Reshaping an antibody interface with Immunity protein 50

A proline, the second of an adjacent pair in a loop of Streptomyces Immunity protein 50, marked the site where a designed antibody fragment met this target. The structures and outcomes described here were all computed, so every change in binding was a prediction rather than a measurement.

Target sequence: MQWITLLNNPEGINAIYLQDPPDLHGVRIHEVSLQVEGPTLKLRFDLPAHPDHPPRKWLAQKYNTVQVELSFSGLKSISLSGFGTDISTDVSLTGEDGVNVKATSAGFHLQANATTAFVSKLSAYANEL

Starting design: VH: EVQLQESGPSLVKPSQTLSLTCSVTGDSDSFFYWSWIRKFPGNKLEYMGYIDIFDKTYYHPSLKSRISITRDTSKNQHYLQLSSVTTEDTATYYCANNILEYWGEGTLVTVSA VL: DIVLTQSPATLSVTPGDSVSLSCRASQSVSTNLHWYQQKSHESPRLLIKYASVRNSGIPSRFSGSGSGTDFTLSINSVETEDFGMYFCQQFKESPYTFGGGTKLEIK

A model of the two together, with the target as the first chain:
Amino acid sequence: MQWITLLNNPEGINAIYLQDPPDLHGVRIHEVSLQVEGPTLKLRFDLPAHPDHPPRKWLAQKYNTVQVELSFSGLKSISLSGFGTDISTDVSLTGEDGVNVKATSAGFHLQANATTAFVSKLSAYANEL
Amino acid sequence: EVQLQESGPSLVKPSQTLSLTCSVTGDSDSFFYWSWIRKFPGNKLEYMGYIDIFDKTYYHPSLKSRISITRDTSKNQHYLQLSSVTTEDTATYYCANNILEYWGEGTLVTVSA
Amino acid sequence: DIVLTQSPATLSVTPGDSVSLSCRASQSVSTNLHWYQQKSHESPRLLIKYASVRNSGIPSRFSGSGSGTDFTLSINSVETEDFGMYFCQQFKESPYTFGGGTKLEIK
């Protein structure tokens, strides 16, 4: 799993899947946030696969969707254009002297380079599809 | 707003078991680890261990034979048991979340005869 | 165990001075390092996470830098409320460990 290996704290995501966590294809972006602390880019989105090793609490609540917030800190560069209320995109992370994130789709472009990437929020909810 | 609070005895005799409770209020849905840390006289901090959302535990190797961390999800509590205490276990005990972002207020536990 | 060595052990300064606190790891911890402040009779407060990211609500005079084995916490223009203990903590490898601390005190 390429994108997972680039996170400082992958354990929570790895633990909720029996095999590898899903690739980030066609994910829906809920939030893009820039903060001066770091500086930091935050991306919040749903993982494209239901958890197949969920904690007991998630089973009891019938949660089927995992939401992740990734933070990219020590931000060196960012390019962001196009934004709206409905963004679906592949998200690609690559590593070379830090972490590069790229998400490009029709009408949306995000590319950034940062020193580090980590999971800043991991939660679940029930999504009625 | 997340708050953590330790509770338990402030005085324990040598050879007894130290038992502490951490109560969490506020949104804990994003907690993945529930941790215990202690601060010795002289400002030395020790990460004692944690329990995760799958109830798997990690313990500091020096404590592994004496420590137990458990939790009760329905009460939003996690617990520390430290057996066979000595005066060297005198410390302020803290509970904390995931990456030690939220800490309890701490409780001083003195071990003496 | 990864040993974190903080220096200096004590740093005496006048309010308004700018200071740097050092944390050196015995082996690489990448950016898996946090900085905490602990004032007398208070719990530790997370200042800097992942070596360089200020935690929410932390004043901009605090900054962190470094990766691998050498880390620095900088305080630009120390204020009277900044006096107290400062600890670094690594979470790269179990057991997670803390540095011995730097005491920041008024001159």

Antibody residues are labelled VH or VL, and all others belong to the target. Numbering runs sequentially along each chain. At the start, VH I53 and VH F54 lay against that proline, P55, while VH F32 rested on G12 and VH D29 formed a salt bridge with K57. The VL loops met N8, N9, E37, S73, T116 and F118. Each mutant was made from, and compared with, the best design so far, called the parent.

The first mutant combined VH F54Y and D55L, and predicted affinity fell. VH F54 had contacted target A15, I16, H53, P54 and P55, whereas VH D55 had no steady partner. The mutant could not be placed reliably on the target, so contacts could not explain the loss. The parent was kept.

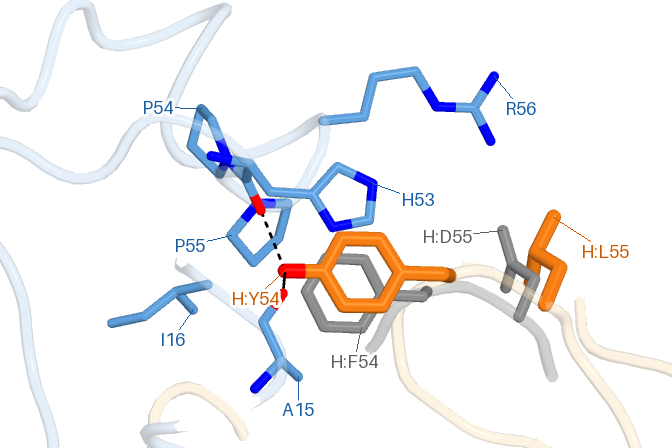
VH F54Y and D55L near target A15, I16 and H53 to R56, with old side chains gray, new ones orange and target residues blue. In every panel, a dashed line is a polar contact in that particular model; the text goes by what most predictions agree on, which may be fewer bonds.

With VH Y33M and F54V, the modelled interface improved greatly. The valine retained target A15, H53 and P55 but gave up I16 and P54. VH Y33 had only grazed E11, and the methionine made no lasting contact. Elsewhere, VL Y50 gained packing against T116. A smaller nonpolar side chain may have fitted better beside the prolines, although neither swap was tested alone. This mutant became the parent.

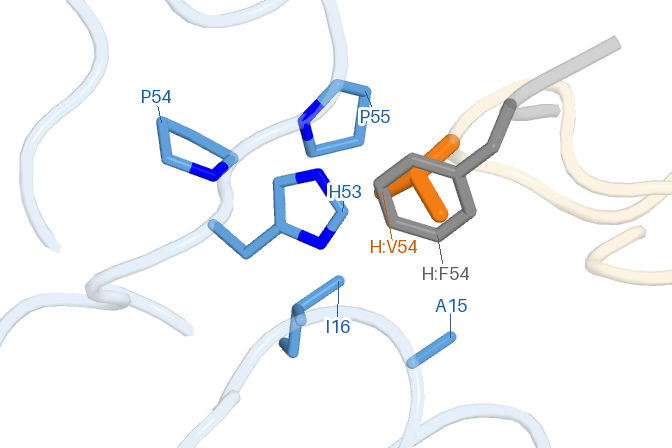
VH F54V beside target A15, I16, H53, P54 and P55.

The pair VH D29T and I53Q was strongly disfavored by the calculation. The glutamine kept the isoleucine's contact with P55, reached I16 and hydrogen-bonded to the G12 backbone. The threonine lost the aspartate's faint contact with K57. VL T31 gained a hydrogen bond to T116, but packing disappeared between VH S30 and K121, VL Y50 and T116, and VL V53 and S73. Those scattered losses may have outweighed the new bonds, and both swaps were dropped.

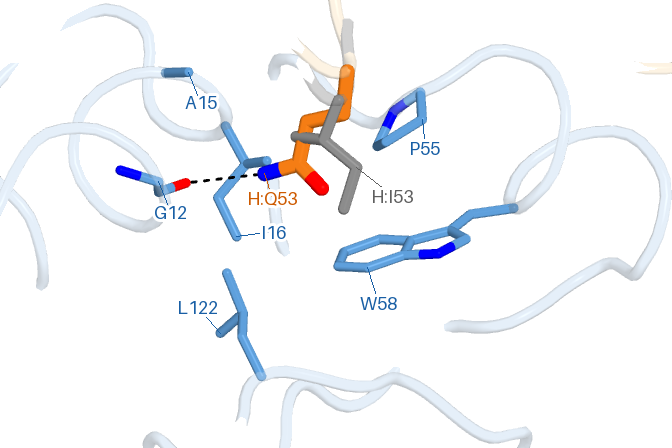
VH I53Q among target G12, I16, P55 and W58.

VH V54S, made alone, was expected to reduce affinity. Serine hydrogen-bonded to the backbones of A15 and H53, and VH I53 reached W58, but the valine's packing against H53 and P55 was gone. A polar group must shed water to form such bonds, so they probably failed to repay the lost nonpolar contact. Valine stayed.

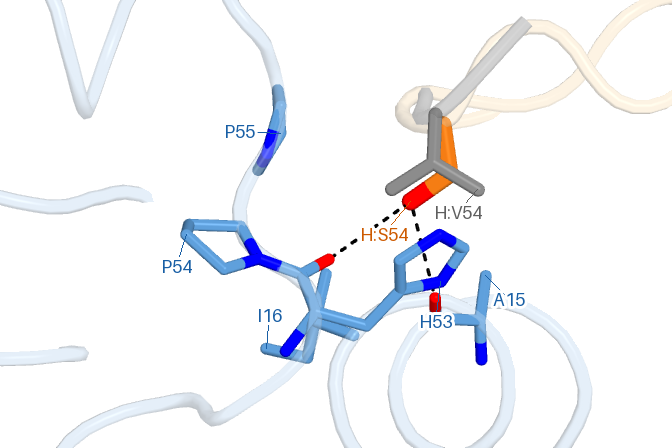
VH V54S with target A15, H53 and P55.

Predicted affinity rose with VH I53L and VL S52I. Where VH I53 had packed only against P55, leucine also met G12, I16 and W58. VL I52 turned the serine's glancing touch on T115 into packing. VL T31 gained a hydrogen bond to T116 and VL R54 a salt bridge to E37, while VH S30 left K121. Both swaps plausibly improved the nonpolar fit, though their shares could not be separated. Both passed into the new parent.

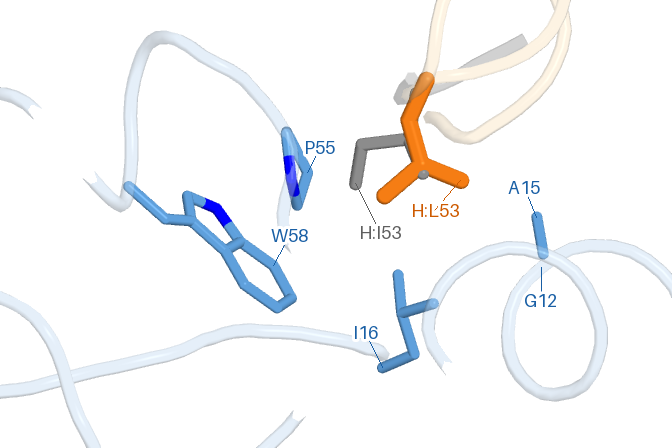
VH I53L among target G12, A15, I16, P55 and W58.

The next mutant carried VH I99Y and VL N32F, and its modelled interface deteriorated. The tyrosine kept the isoleucine's contact with N9 and added packing and a hydrogen bond at E11. The phenylalanine still lay against N8 but could not replace the asparagine's hydrogen bonds to that residue, including its backbone. VL Y50 also lost T116. Leaving N8 without those polar partners was a plausible cost, and the parent stood.

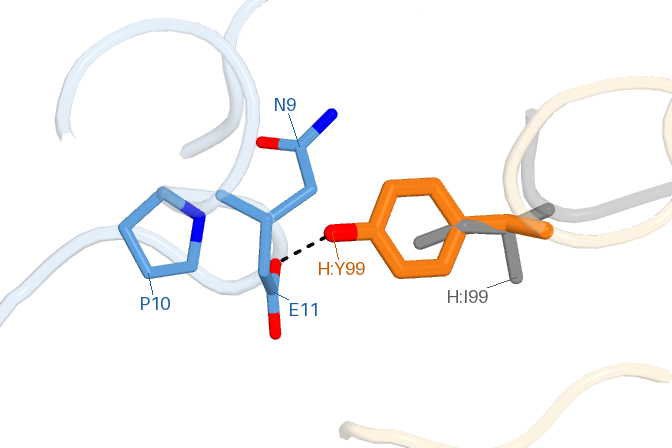
VH I99Y beside target N9, P10 and E11.

VH D27V with V54P left predicted affinity about the same. Neither residue at VH 27 engaged the target steadily. Proline held A15 and H53 but not P55. VL K49 gained F118, while VH F32 lost G12 and VH L53 lost I16. Neither swap was carried forward.

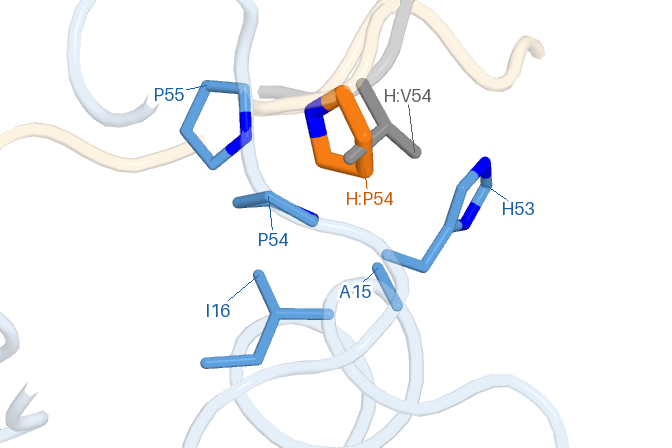
VH V54P near target A15, H53 and P55.

Together, VH D52M and VL R54H were disfavored by the calculation. Methionine settled against E11 and A15, where the aspartate had merely brushed A15. The histidine lost the arginine's packing and salt bridge with E37. VH L53 also slipped from I16, and VL Y50 from T116. Either swap could have been responsible, and both were discarded.

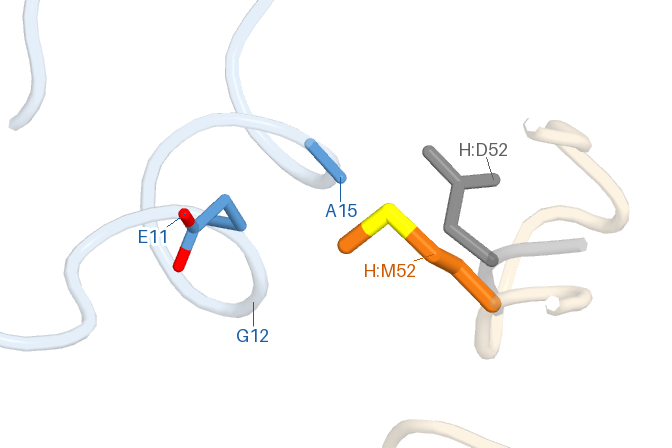
VH D52M beside target E11, G12 and A15.

When VL I52H accompanied VL R54H, predicted affinity was essentially unchanged. VL H52 exchanged packing on T115 for a hydrogen bond, and the E37 contacts vanished again. VH S30 gained K121 and VL K49 gained F118, while VL T31 lost its bond to T116. The salt bridge thus appeared dispensable here, casting suspicion on VH D52M in the previous mutant. The parent remained.

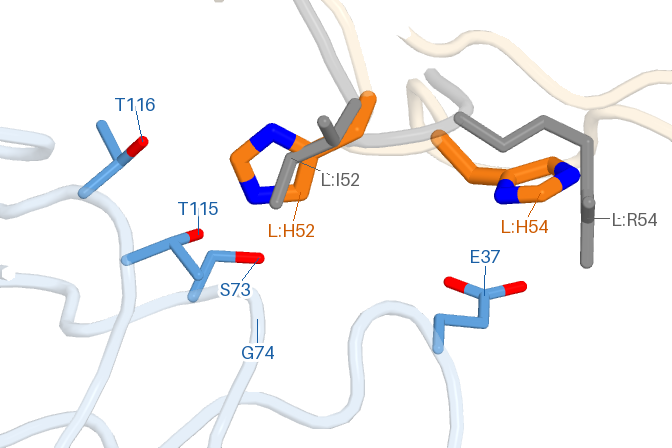
VL I52H and R54H with target E37, S73, T115 and T116.

The single swap VH D52Y lowered predicted affinity. Tyrosine packed against E11 in place of the aspartate's slight contact with A15. As in the methionine mutant, VH L53 lost I16 and VL Y50 lost T116, and the salt bridge to E37 broke as well. A bulky residue here may have shifted the antibody enough to disturb contacts elsewhere. Aspartate was retained.

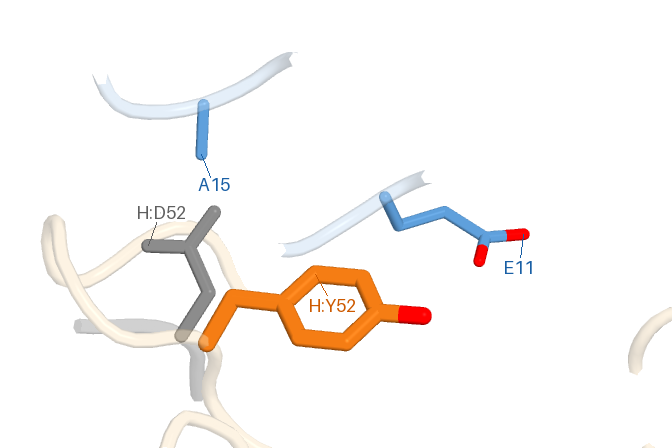
VH D52Y next to target E11 and A15.

Another single swap, VH F32W, was expected to enhance affinity. Tryptophan preserved the phenylalanine's contacts with G12 and L122 and extended to V119 and K121. Its larger ring probably covered more of the surface between the target's helix and strand, where even lysine offers a nonpolar stalk. This mutant became the parent.

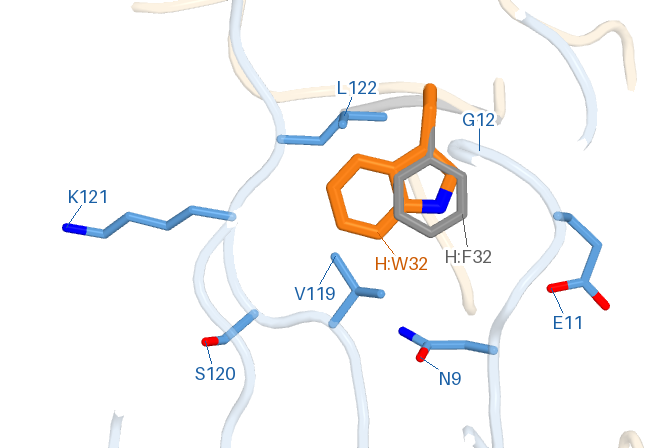
VH F32W among target G12, V119, K121 and L122.

VH L53Q with VL R54K was neither favored nor disfavored by the calculation. Glutamine kept I16 and P55, lost W58, and traded packing on G12 for a backbone hydrogen bond. Lysine did not hold E37. VL T31 gained packing on T116, while VH W32 lost K121 and VL N32 lost a bond to N8. Glutamine at VH 53 therefore seemed tolerable in this setting, despite its earlier showing alongside VH D29T. The parent was kept.

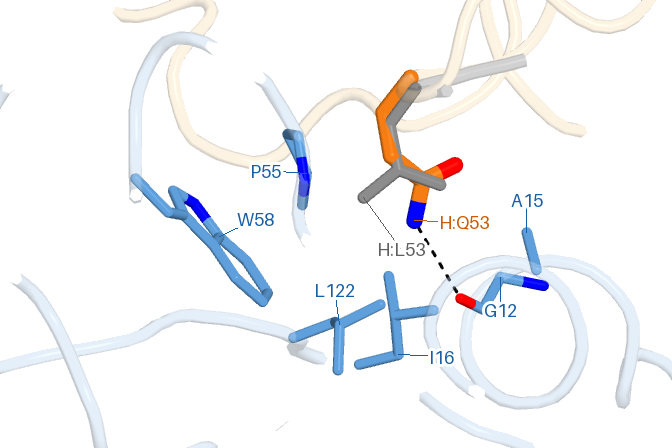
VH L53Q near target G12, I16, P55 and W58.

After VH I99L and VL Y50D, predicted affinity stayed roughly level. Leucine only skimmed N9, against which isoleucine had packed. Aspartate kept F118 and hydrogen-bonded to N8, giving up the tyrosine's bond to N9 and its packing on N8 and T116. VL N32 also lost a bond to N8. New packing of VH M33 on E11 and VL T31 on T116 may have compensated. Neither swap was adopted.

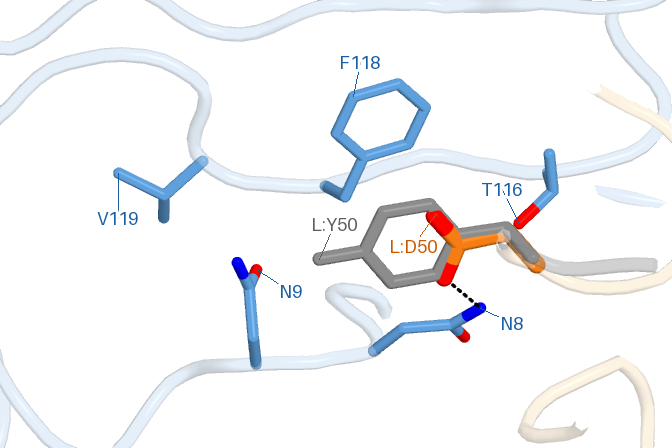
VL Y50D with target N8, N9, T116 and F118.

Combining VH V54T and I99H made little difference to modelled binding. Threonine, shaped much like valine, kept A15 and H53 but lost P55. Histidine replaced packing on N9 with a hydrogen bond to E11. VH M33 gained E11, and VH L53 lost G12. The parent again stayed in place.

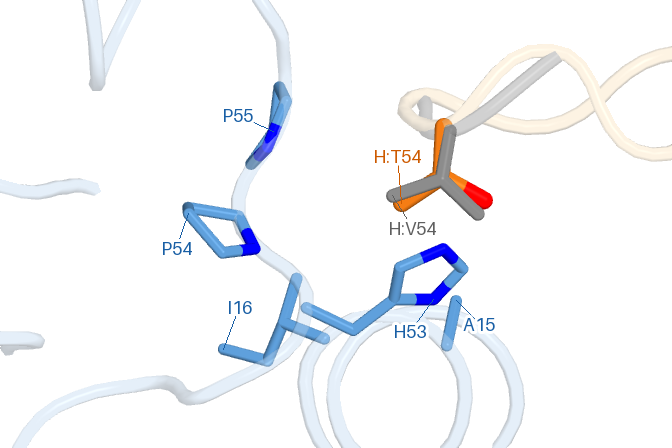
VH V54T beside target A15, H53 and P55.

The best design overall carried VH F32W, Y33M, I53L and F54V together with VL S52I. Its interface was modelled with confidence, and its predicted affinity was far above that of the start.

Final design: VH: EVQLQESGPSLVKPSQTLSLTCSVTGDSDSFWMWSWIRKFPGNKLEYMGYIDLVDKTYYHPSLKSRISITRDTSKNQHYLQLSSVTTEDTATYYCANNILEYWGEGTLVTVSA VL: DIVLTQSPATLSVTPGDSVSLSCRASQSVSTNLHWYQQKSHESPRLLIKYAIVRNSGIPSRFSGSGSGTDFTLSINSVETEDFGMYFCQQFKESPYTFGGGTKLEIK

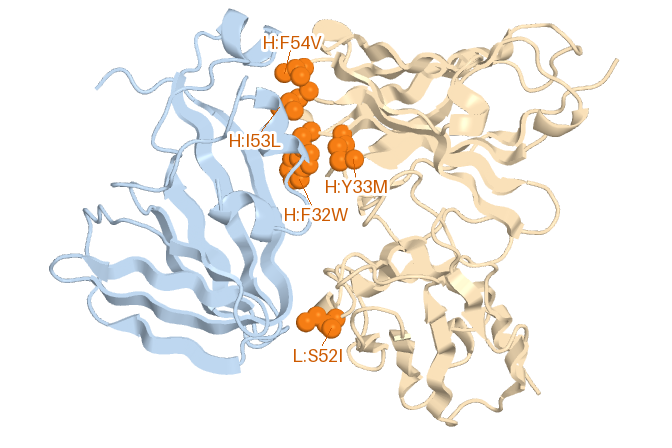
The final complex, with the target pale blue, the antibody pale orange and side chains that differ from the start as orange spheres.

For this target, the predictions favored nonpolar side chains sized to their positions: tryptophan at VH 32 between G12 and the V119 to L122 strand, leucine at VH 53 against I16, P55 and W58, and a compact valine at VH 54 beside A15, H53 and P55. Proline and threonine were tolerated at VH 54 in paired swaps. On the VL side, the favored design kept hydrogen bonds from VL T31, N32 and Y50 around target N8 and N9, with VL I52 against T115 and T116. VL Y50, VL R54 and VH I99 could each be replaced in some combinations without a clear cost. The predictions argued against serine at VH 54 and bulk at VH 52 and, less certainly because those swaps came in pairs, against an aromatic ring at VH 54 or VL 32. An added hydrogen bond was not in itself enough to raise predicted affinity.